# Reading the interface between a minibinder and ribonuclease VapC

The target, bacterial ribonuclease VapC: MILVDTSVWIDHLRDGDPALASLLETGRVLAHPFVTGEIALGSLRERSTVLDALRNLPQTTVASDDEVMMFIERERLFSSGIGYVDAHLLAAARLTPGALIWTRDRRLRDVSRRLEVFADLA

The starting design, an 89-residue minibinder: SKMRRLRKKIKEAKEILREAIESGMSPEDLVKLYKEMMKELFKEYRGILEELGEESGSLTEEEREKLAGIRQEFAELAAMALQVQAQSN

Structure prediction before any mutation:
């Protein structure tokens, strides 16, 4: 299963992405509520439909605030240049066996590689 | 049963949407079609949850499996809509 980062979703919703379309068709995509929240802060065509559809995708396990704070310390995520939503996405991947993160953000990519949860997709 | 009927209706909605995509329906009309179908399907889904929702949060294994099947069909329909949305540019 692939946890898709906000940047990849935004690129897909704007321009299309054949790899994401294929993952959607084959049921390989997991959604994260906080990634949906970041998408909701952007400019969307057919806003209510897109957000409802994202919420109807299979949803990943969401780490609690305490779990993410412990995860940040344990995995030394501080000073890595990633945001709190990125930390939540990493925690969700670690809580979900076989889940990998697809991102185009260099900082999240580098951390996800270190934690062995990186999806090597374009 | 109501759950079996709903699951069948969602499968039919997926076929309708697939045929509309293959026939070249505009992305704008596809989103409208999806929205209208989801409105009716979700109304039935909520009705089923209300009938089940007065229990103490304990569902039978059979009920859990049927709800999981319904959720899977909704997920597949949503994925089709998200795929189409990319073509609106």
């Amino acid at each position: 299963m692939i946890l898709v980062d906000t940047s990849v979703w935004i690129d897909h919703l704007r321009d299309g992405d054949p790899a994401l379309a294929s993952l959607l068709e084959t049921g390989r995509v997991l959604a994260h509520p906080f990634v949906t929240g970041e998408i909701a802060l952007g400019s969307l065509r057919e806003r209510s439909t897109v957000l409802d559809a994202l919420r109807n995708l299979p949803q990943t396990t969401v780490a609690s605030d305490d779990e993410v704070m412990m995860f940040i310390e344990r995995e030394r995520l501080f000073s890595s240049g990633i945001g709190y939503v990125d930390a939540h996405l990493l925690a969700a991947a670690r809580l979900t066996p076989g889940a990998l993160i697809w991102t185009r953000d260099r900082r999240l990519r580098d951390v996800s590689r270190r934690l062995e949860v990186f999806a090597d997709l374009a | 049963s109501k759950m079996r009927r709903l699951r069948k209706k969602i499968k039919e909605a997926k076929e309708i949407l697939r045929e509309a995509i293959e026939s070249g329906m505009s992305p704008e009309d596809l989103v409208k079609l999806y929205k209208e179908m989801m409105k009716e399907l979700f109304k039935e889904y909520r009705g089923i949850l209300e009938e089940l929702g007065e229990e103490s949060g304990s569902l039978t294994e059979e009920e859990r499996e049927k709800l999981a099947g319904i959720r899977q069909e909704f997920a597949e329909l949503a994925a089709m809509a998200l795929q189409v949305q990319a073509q609106s540019n």

The site on VapC combined nonpolar helix residues, including W9, L24, V50, A53 and L54, with polar neighbours such as H12, T49 and N56. Target loops contributed the charged R45 and E46, along with L57 and P58.

The binder met this surface mainly through helix 3, whose L82 lay among the target's nonpolar side chains, while helix 2 reached target E46 and T49. All structures and outcomes here came from computation, not from experiment. Each design added binder mutations to the best one so far, called the reference, and was compared with it.

## 1. A79I, L82W and S88I

Following A79I, L82W and S88I, the target was predicted to be bound far worse than by the starting design. Originally, binder A79 rested on target L24, and binder L82 nestled among target W9, L24, A53, L54 and L57. The variant could not be placed reliably. Tryptophan may have been too bulky for the leucine's space, although the three helix 3 mutations were not tested separately.

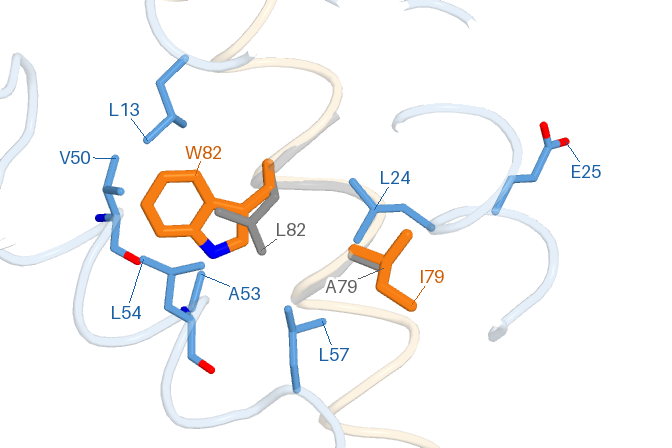
L82W and A79I laid onto the earlier pose, with old side chains gray, new ones orange and target residues, including L24, A53 and L57, blue. The close-ups each come from a single predicted structure, whose polar contacts are dashed; the description keeps to bonds found in a majority of the models.

## 2. E12A, E36K and S88L

With E12A, E36K and S88L, the modelled binder appeared to bind about as tightly. Binder positions 12 and 36 had no lasting contact before or after. At position 88, a glancing touch on target R45 became a backbone hydrogen bond, and binder Q83 gained contacts with target A21 and E25. These additions brought no clear benefit, and the starting design remained the reference.

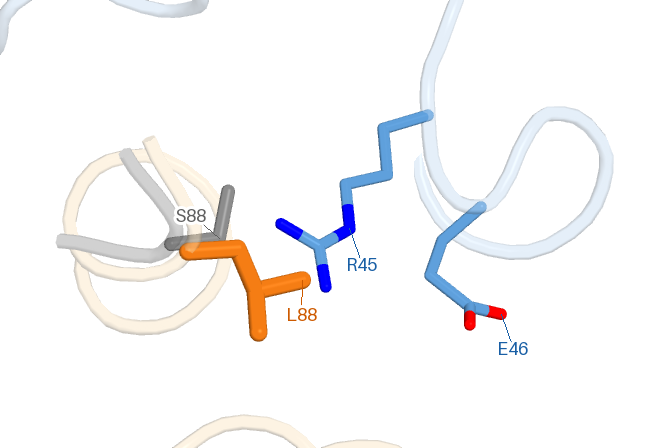
S88L beside target R45 and E46.

## 3. Q83Y, Q85W and A86Q

Bearing Q83Y, Q85W and A86Q, the binder was predicted to bind far less strongly. In the reference, binder Q83 met target A21, binder Q85 hydrogen-bonded to the backbone of target R45, and binder A86 lay against target H12. No trustworthy pose emerged for the variant. Enlarging three nearby side chains plausibly crowded helix 3 off the surface.

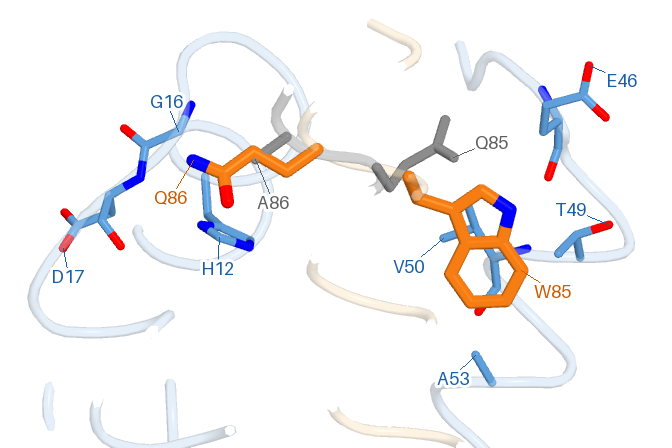
Q85W and A86Q laid onto the earlier pose, near target H12, E46, T49 and V50.

## 4. Q83N

The computed binding verdict on Q83N was a large improvement. Glutamine at this helix 3 position had only leaned on target A21. Asparagine kept that contact, reached target L24, and formed hydrogen bonds to target H12 and the backbone of A21. Binder L82 also gained contact with target V50.

Asparagine carries the same amide as glutamine on a chain one methylene shorter, which probably placed the group where both partners could use it. This design became the reference.

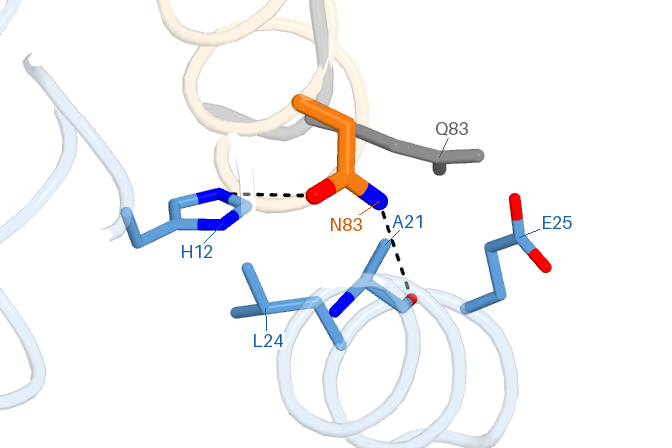
Q83N among target H12, A21, L24 and E25.

## 5. L82Y, N83M and Q85R

Predicted binding after L82Y, N83M and Q85R was far weaker. The complex had no dependable arrangement, so only the old contacts offered clues. Methionine could not reproduce the amide hydrogen bonds from binder N83 to target H12 and A21, and tyrosine brought a large ring with a polar tip to the nonpolar seat of binder L82. Any of the three mutations could have contributed.

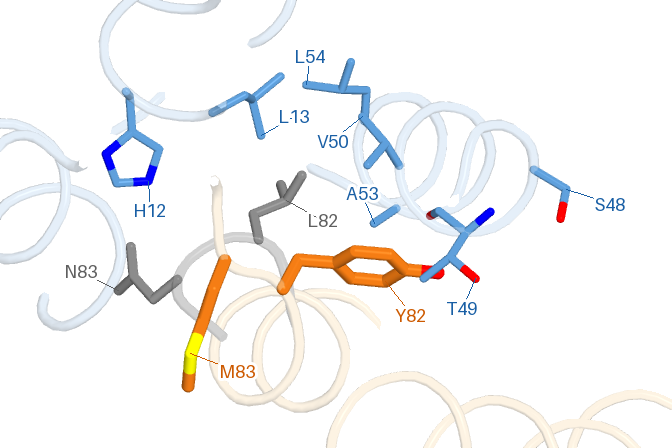
L82Y and N83M laid onto the earlier pose, near target H12, V50, A53 and L54.

## 6. Y34W, F74L and N89E

Under Y34W, F74L and N89E, the modelled interface became weaker. Binder W34 kept the tyrosine's contact with target T49 and added A53, while position 74 still only grazed target N56. At the binder's terminus, glutamate lost the asparagine's hydrogen bond to the backbone of target R14 and merely brushed R45. That loss may have outweighed the larger ring's extra contact.

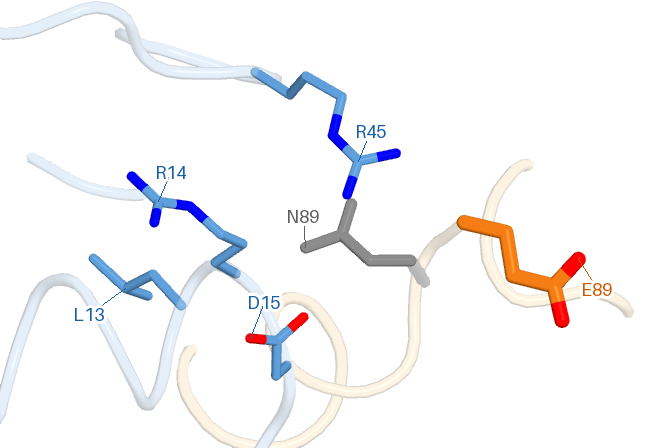
N89E near target L13, R14, D15 and R45.

## 7. M38Q, L82I and N89W

Following M38Q, L82I and N89W, the target was expected to be bound worse than by the reference. Binder I82 retained target A53, L54 and L57 but lost W9, L24, V50 and the backbone hydrogen bond to H12. Isoleucine branches closer to the backbone than leucine, so shape probably mattered as well as hydrophobicity. Binder W89 spread over target L13, R14, L44 and R45 without rescuing the design, and position 38 stayed marginal.

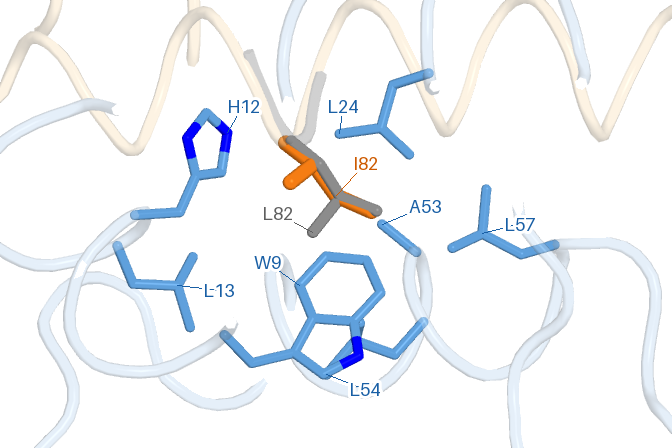
L82I among target W9, H12, L24, A53, L54 and L57.

## 8. V31I, F42E and S88L

With V31I, F42E and S88L, the binder appeared in the prediction to bind more tightly. Binder L88 kept the serine's backbone hydrogen bond to target R45 and also lay against that arginine, whose long aliphatic stem can suit a nonpolar neighbour. Binder I31 held target E46 but lost T49, and binder E42 just reached target N56.

S88L had brought no clear gain in design 2, in different company, so leucine could not take sole credit. All three mutations entered the new reference.

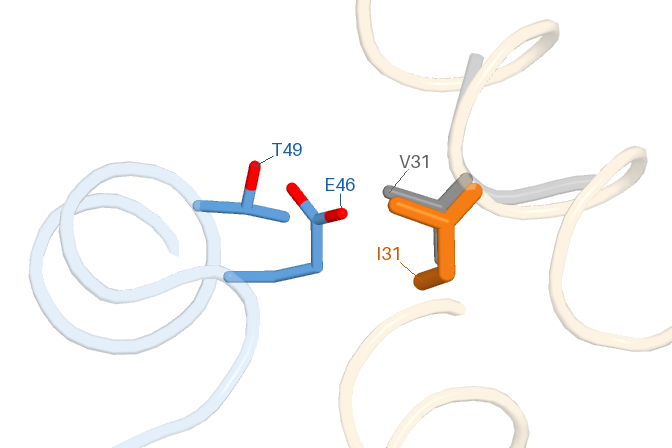
V31I beside target E46 and T49.

## 9. E28D, N83W and L88Y

Bearing E28D, N83W and L88Y, the binder was computed to bind far less strongly. Binder W83 still touched target A21 but gave up L24 and the asparagine's hydrogen bonds. Binder D28 set a negative charge near target E46, while binder Y88 lay along target R45 and E46 without the former backbone hydrogen bond. Given design 4, losing the asparagine was a likely cause, perhaps compounded by repulsion.

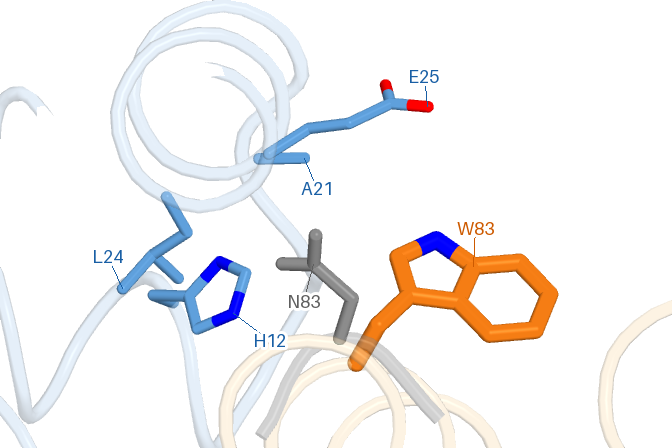
N83W with target H12, A21, L24 and E25.

## 10. E28F, K35Y and M38Q

For E28F, K35Y and M38Q, the predicted verdict was that binding worsened. In the reference, K35 on binder helix 2 formed a salt bridge with target E46. Tyrosine rested on target T49 instead and offered no positive charge. Binder positions 28 and 38 only skimmed the target before and after, leaving the missing charge pair as the most plausible explanation.

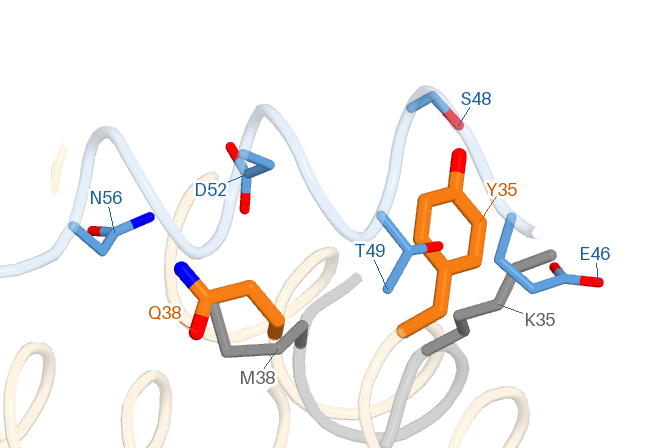
K35Y and M38Q near target E46, T49, D52 and N56.

## 11. A79S, Q85L and N89Q

Computed binding after A79S, Q85L and N89Q was stronger. Binder L85 gave up the glutamine's hydrogen bond to the backbone of target R45 and its contact with L13, settling across E46, T49 and V50. Binder L88 also reached target E46. Nonpolar coverage here may have been worth more than the lost bond.

Binder S79 stayed against target L24, and position 89, by now without a steady partner, gained a faint touch on target R45. The three mutations were carried forward together as the reference.

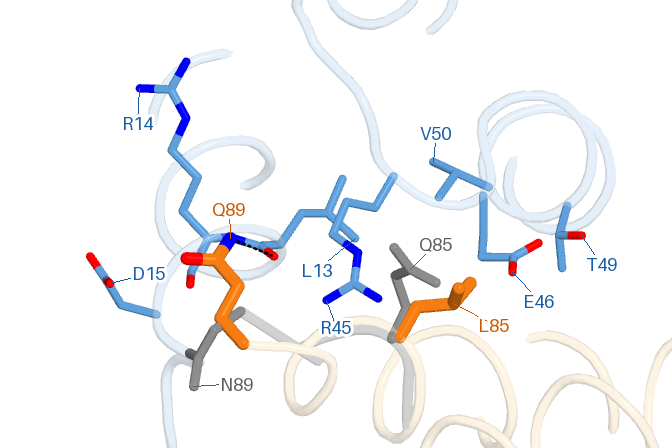
Q85L and N89Q with target R14, R45, E46, T49 and V50.

## 12. E36K, E61A and Q89N

Under E36K, E61A and Q89N, the predicted interface became neither clearly stronger nor weaker. Binder positions 36 and 61 had no persistent target contact, so their charge changes probably went unfelt. Restoring binder N89 gave only light touches on target R14 and R45, without its earlier hydrogen bond. The reference was kept.

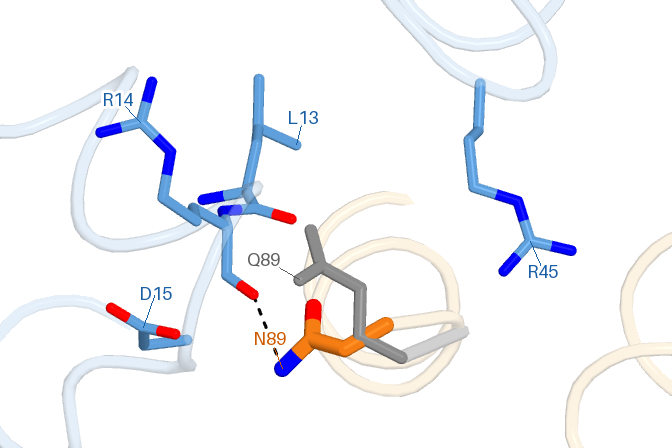
Q89N near target L13, R14, D15 and R45.

## 13. I31L, R71K and L82A

Following I31L, R71K and L82A, the target was predicted to be bound worse than by the reference. Binder A82 kept target W9, L24 and the backbone hydrogen bond to H12, but no longer reached A53, L54 or L57. A lone methyl group probably left this hollow underfilled. Binder L31 preserved the contact with target E46, and position 71 lost only a fleeting touch on target R55.

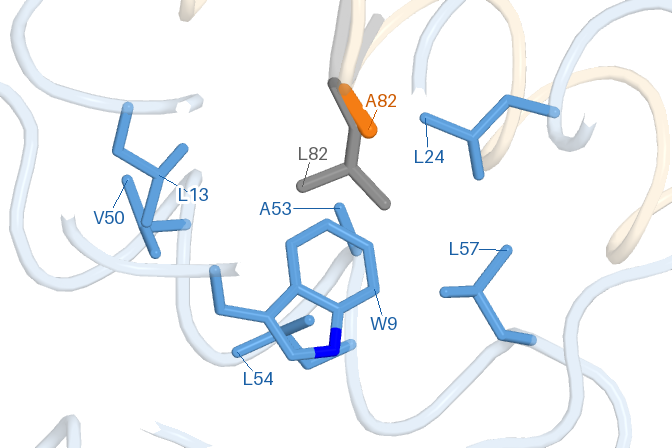
L82A among target W9, L24, A53, L54 and L57.

## 14. K14R, K35R and K66E

With K14R, K35R and K66E, the modelled binder appeared to hold the target about as tightly. Binder R35 maintained the salt bridge to target E46 and added contact with T49, while positions 14 and 66 stayed out of the interface. Read alongside design 10, this suggested that position 35 benefited from a positive charge, whichever residue supplied it. The reference stood.

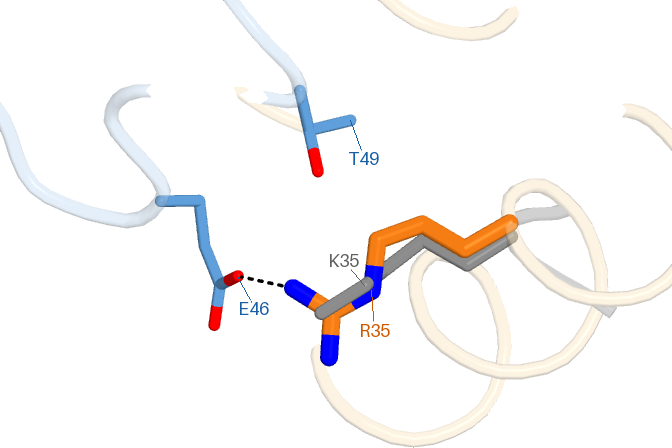
K35R beside target E46 and T49.

## 15. E28R, L85R and L88I

Bearing E28R, L85R and L88I, the binder was expected to bind less strongly. Binder R28 brought a positive charge close to target R45. Binder I88 lost the leucine's backbone hydrogen bond and its close fit against target R45 and E46. Although binder R85 hydrogen-bonded to the backbones of target L13 and R45, repulsion and a looser helix end may have cost more than those bonds returned.

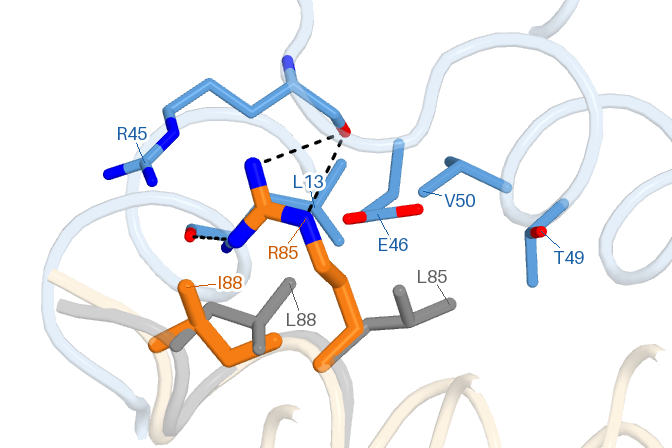
L85R and L88I with target L13, R45, E46 and V50.

## 16. A86S

The computed verdict on A86S was roughly steady binding. Alanine and serine at this helix 3 position both sat against target H12, and the added hydroxyl found no hydrogen-bond partner on the target. Either small side chain apparently fitted, and the reference retained alanine.

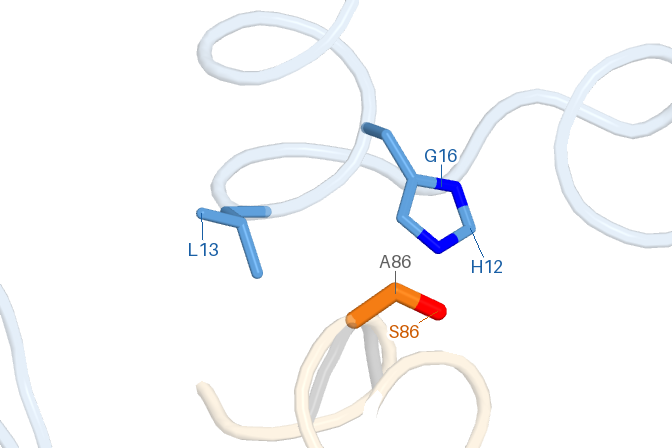
A86S near target H12, L13 and G16.

## 17. L88M

Predicted binding after L88M was about the same. Methionine covered target R45 and E46 as leucine had, though its backbone hydrogen bond to R45 was absent. Elsewhere, binder E42 gained a hydrogen bond to target N56. A flexible nonpolar chain seemed an adequate substitute, but leucine stayed in the reference.

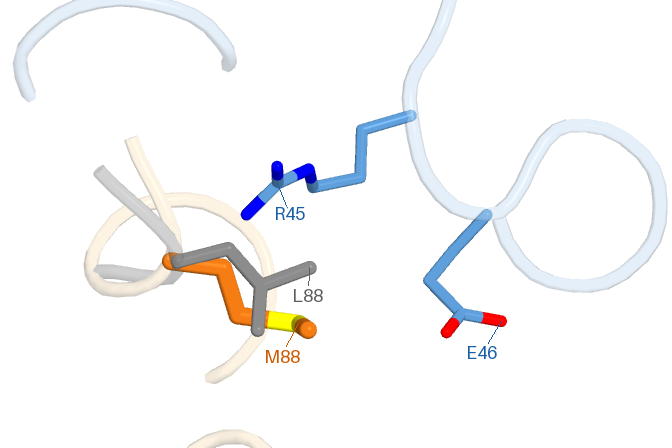
L88M beside target R45 and E46.

## 18. R71W, A75Y and S79M

Under R71W, A75Y and S79M, the computed interface became weaker. Binder Y75 extended from target P58 to N56 and L57, and binder M79 added target G27, L57 and P58 to its contact with L24. Binder W71 had no stable partner. The broader contacts did not explain the decline, though the larger side chains may have strained the fit of helix 3.

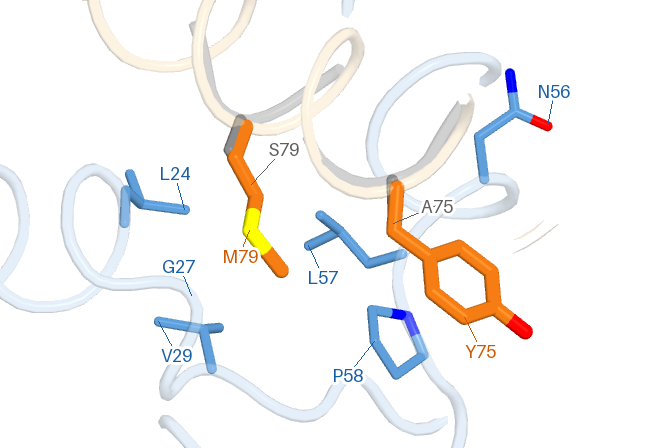
S79M and A75Y near target L24, G27, N56, L57 and P58.

## The final design and its interface

Design 11 was the best overall, with predicted binding far better than at the start. It carried V31I, F42E, A79S, Q83N, Q85L, S88L and N89Q, and its interface was modelled with confidence.

Its sequence: SKMRRLRKKIKEAKEILREAIESGMSPEDLIKLYKEMMKELEKEYRGILEELGEESGSLTEEEREKLAGIRQEFAELASMALNVLAQLQ

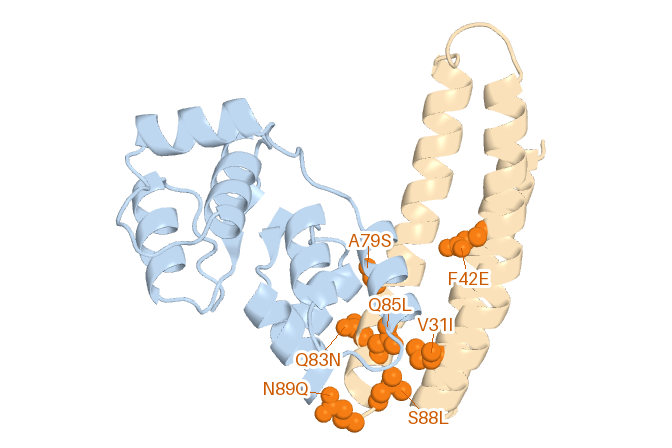
The whole final complex, with the target pale blue, the binder pale orange and side chains that differ from the start as orange spheres.

The predictions favored an interface centred on binder positions 82 and 83. Leucine at 82 filled the space among target W9, L24, A53, L54 and L57, and every design that replaced it fared worse, though always with other mutations present. Asparagine at 83, bonding to target H12 and the backbone of A21, gave the only gain traced to a single mutation.

Around that centre, the predictions favored leucine at binder position 85 and leucine or methionine at 88, together covering target R45, E46, T49 and V50. Small residues at binder positions 75, 78, 79 and 86 probably let helix 3 lie close. On helix 2, lysine or arginine at 35 paired with target E46, supported by binder I31 and Y34.

The predictions disfavored designs with aromatic bulk at binder position 82 or 83, a shortened or differently branched side chain at 82, no positive charge at 35, or like charges close to target R45 or E46. Extra contacts alone did not ensure a better design, and changing charges away from the interface had little predicted effect.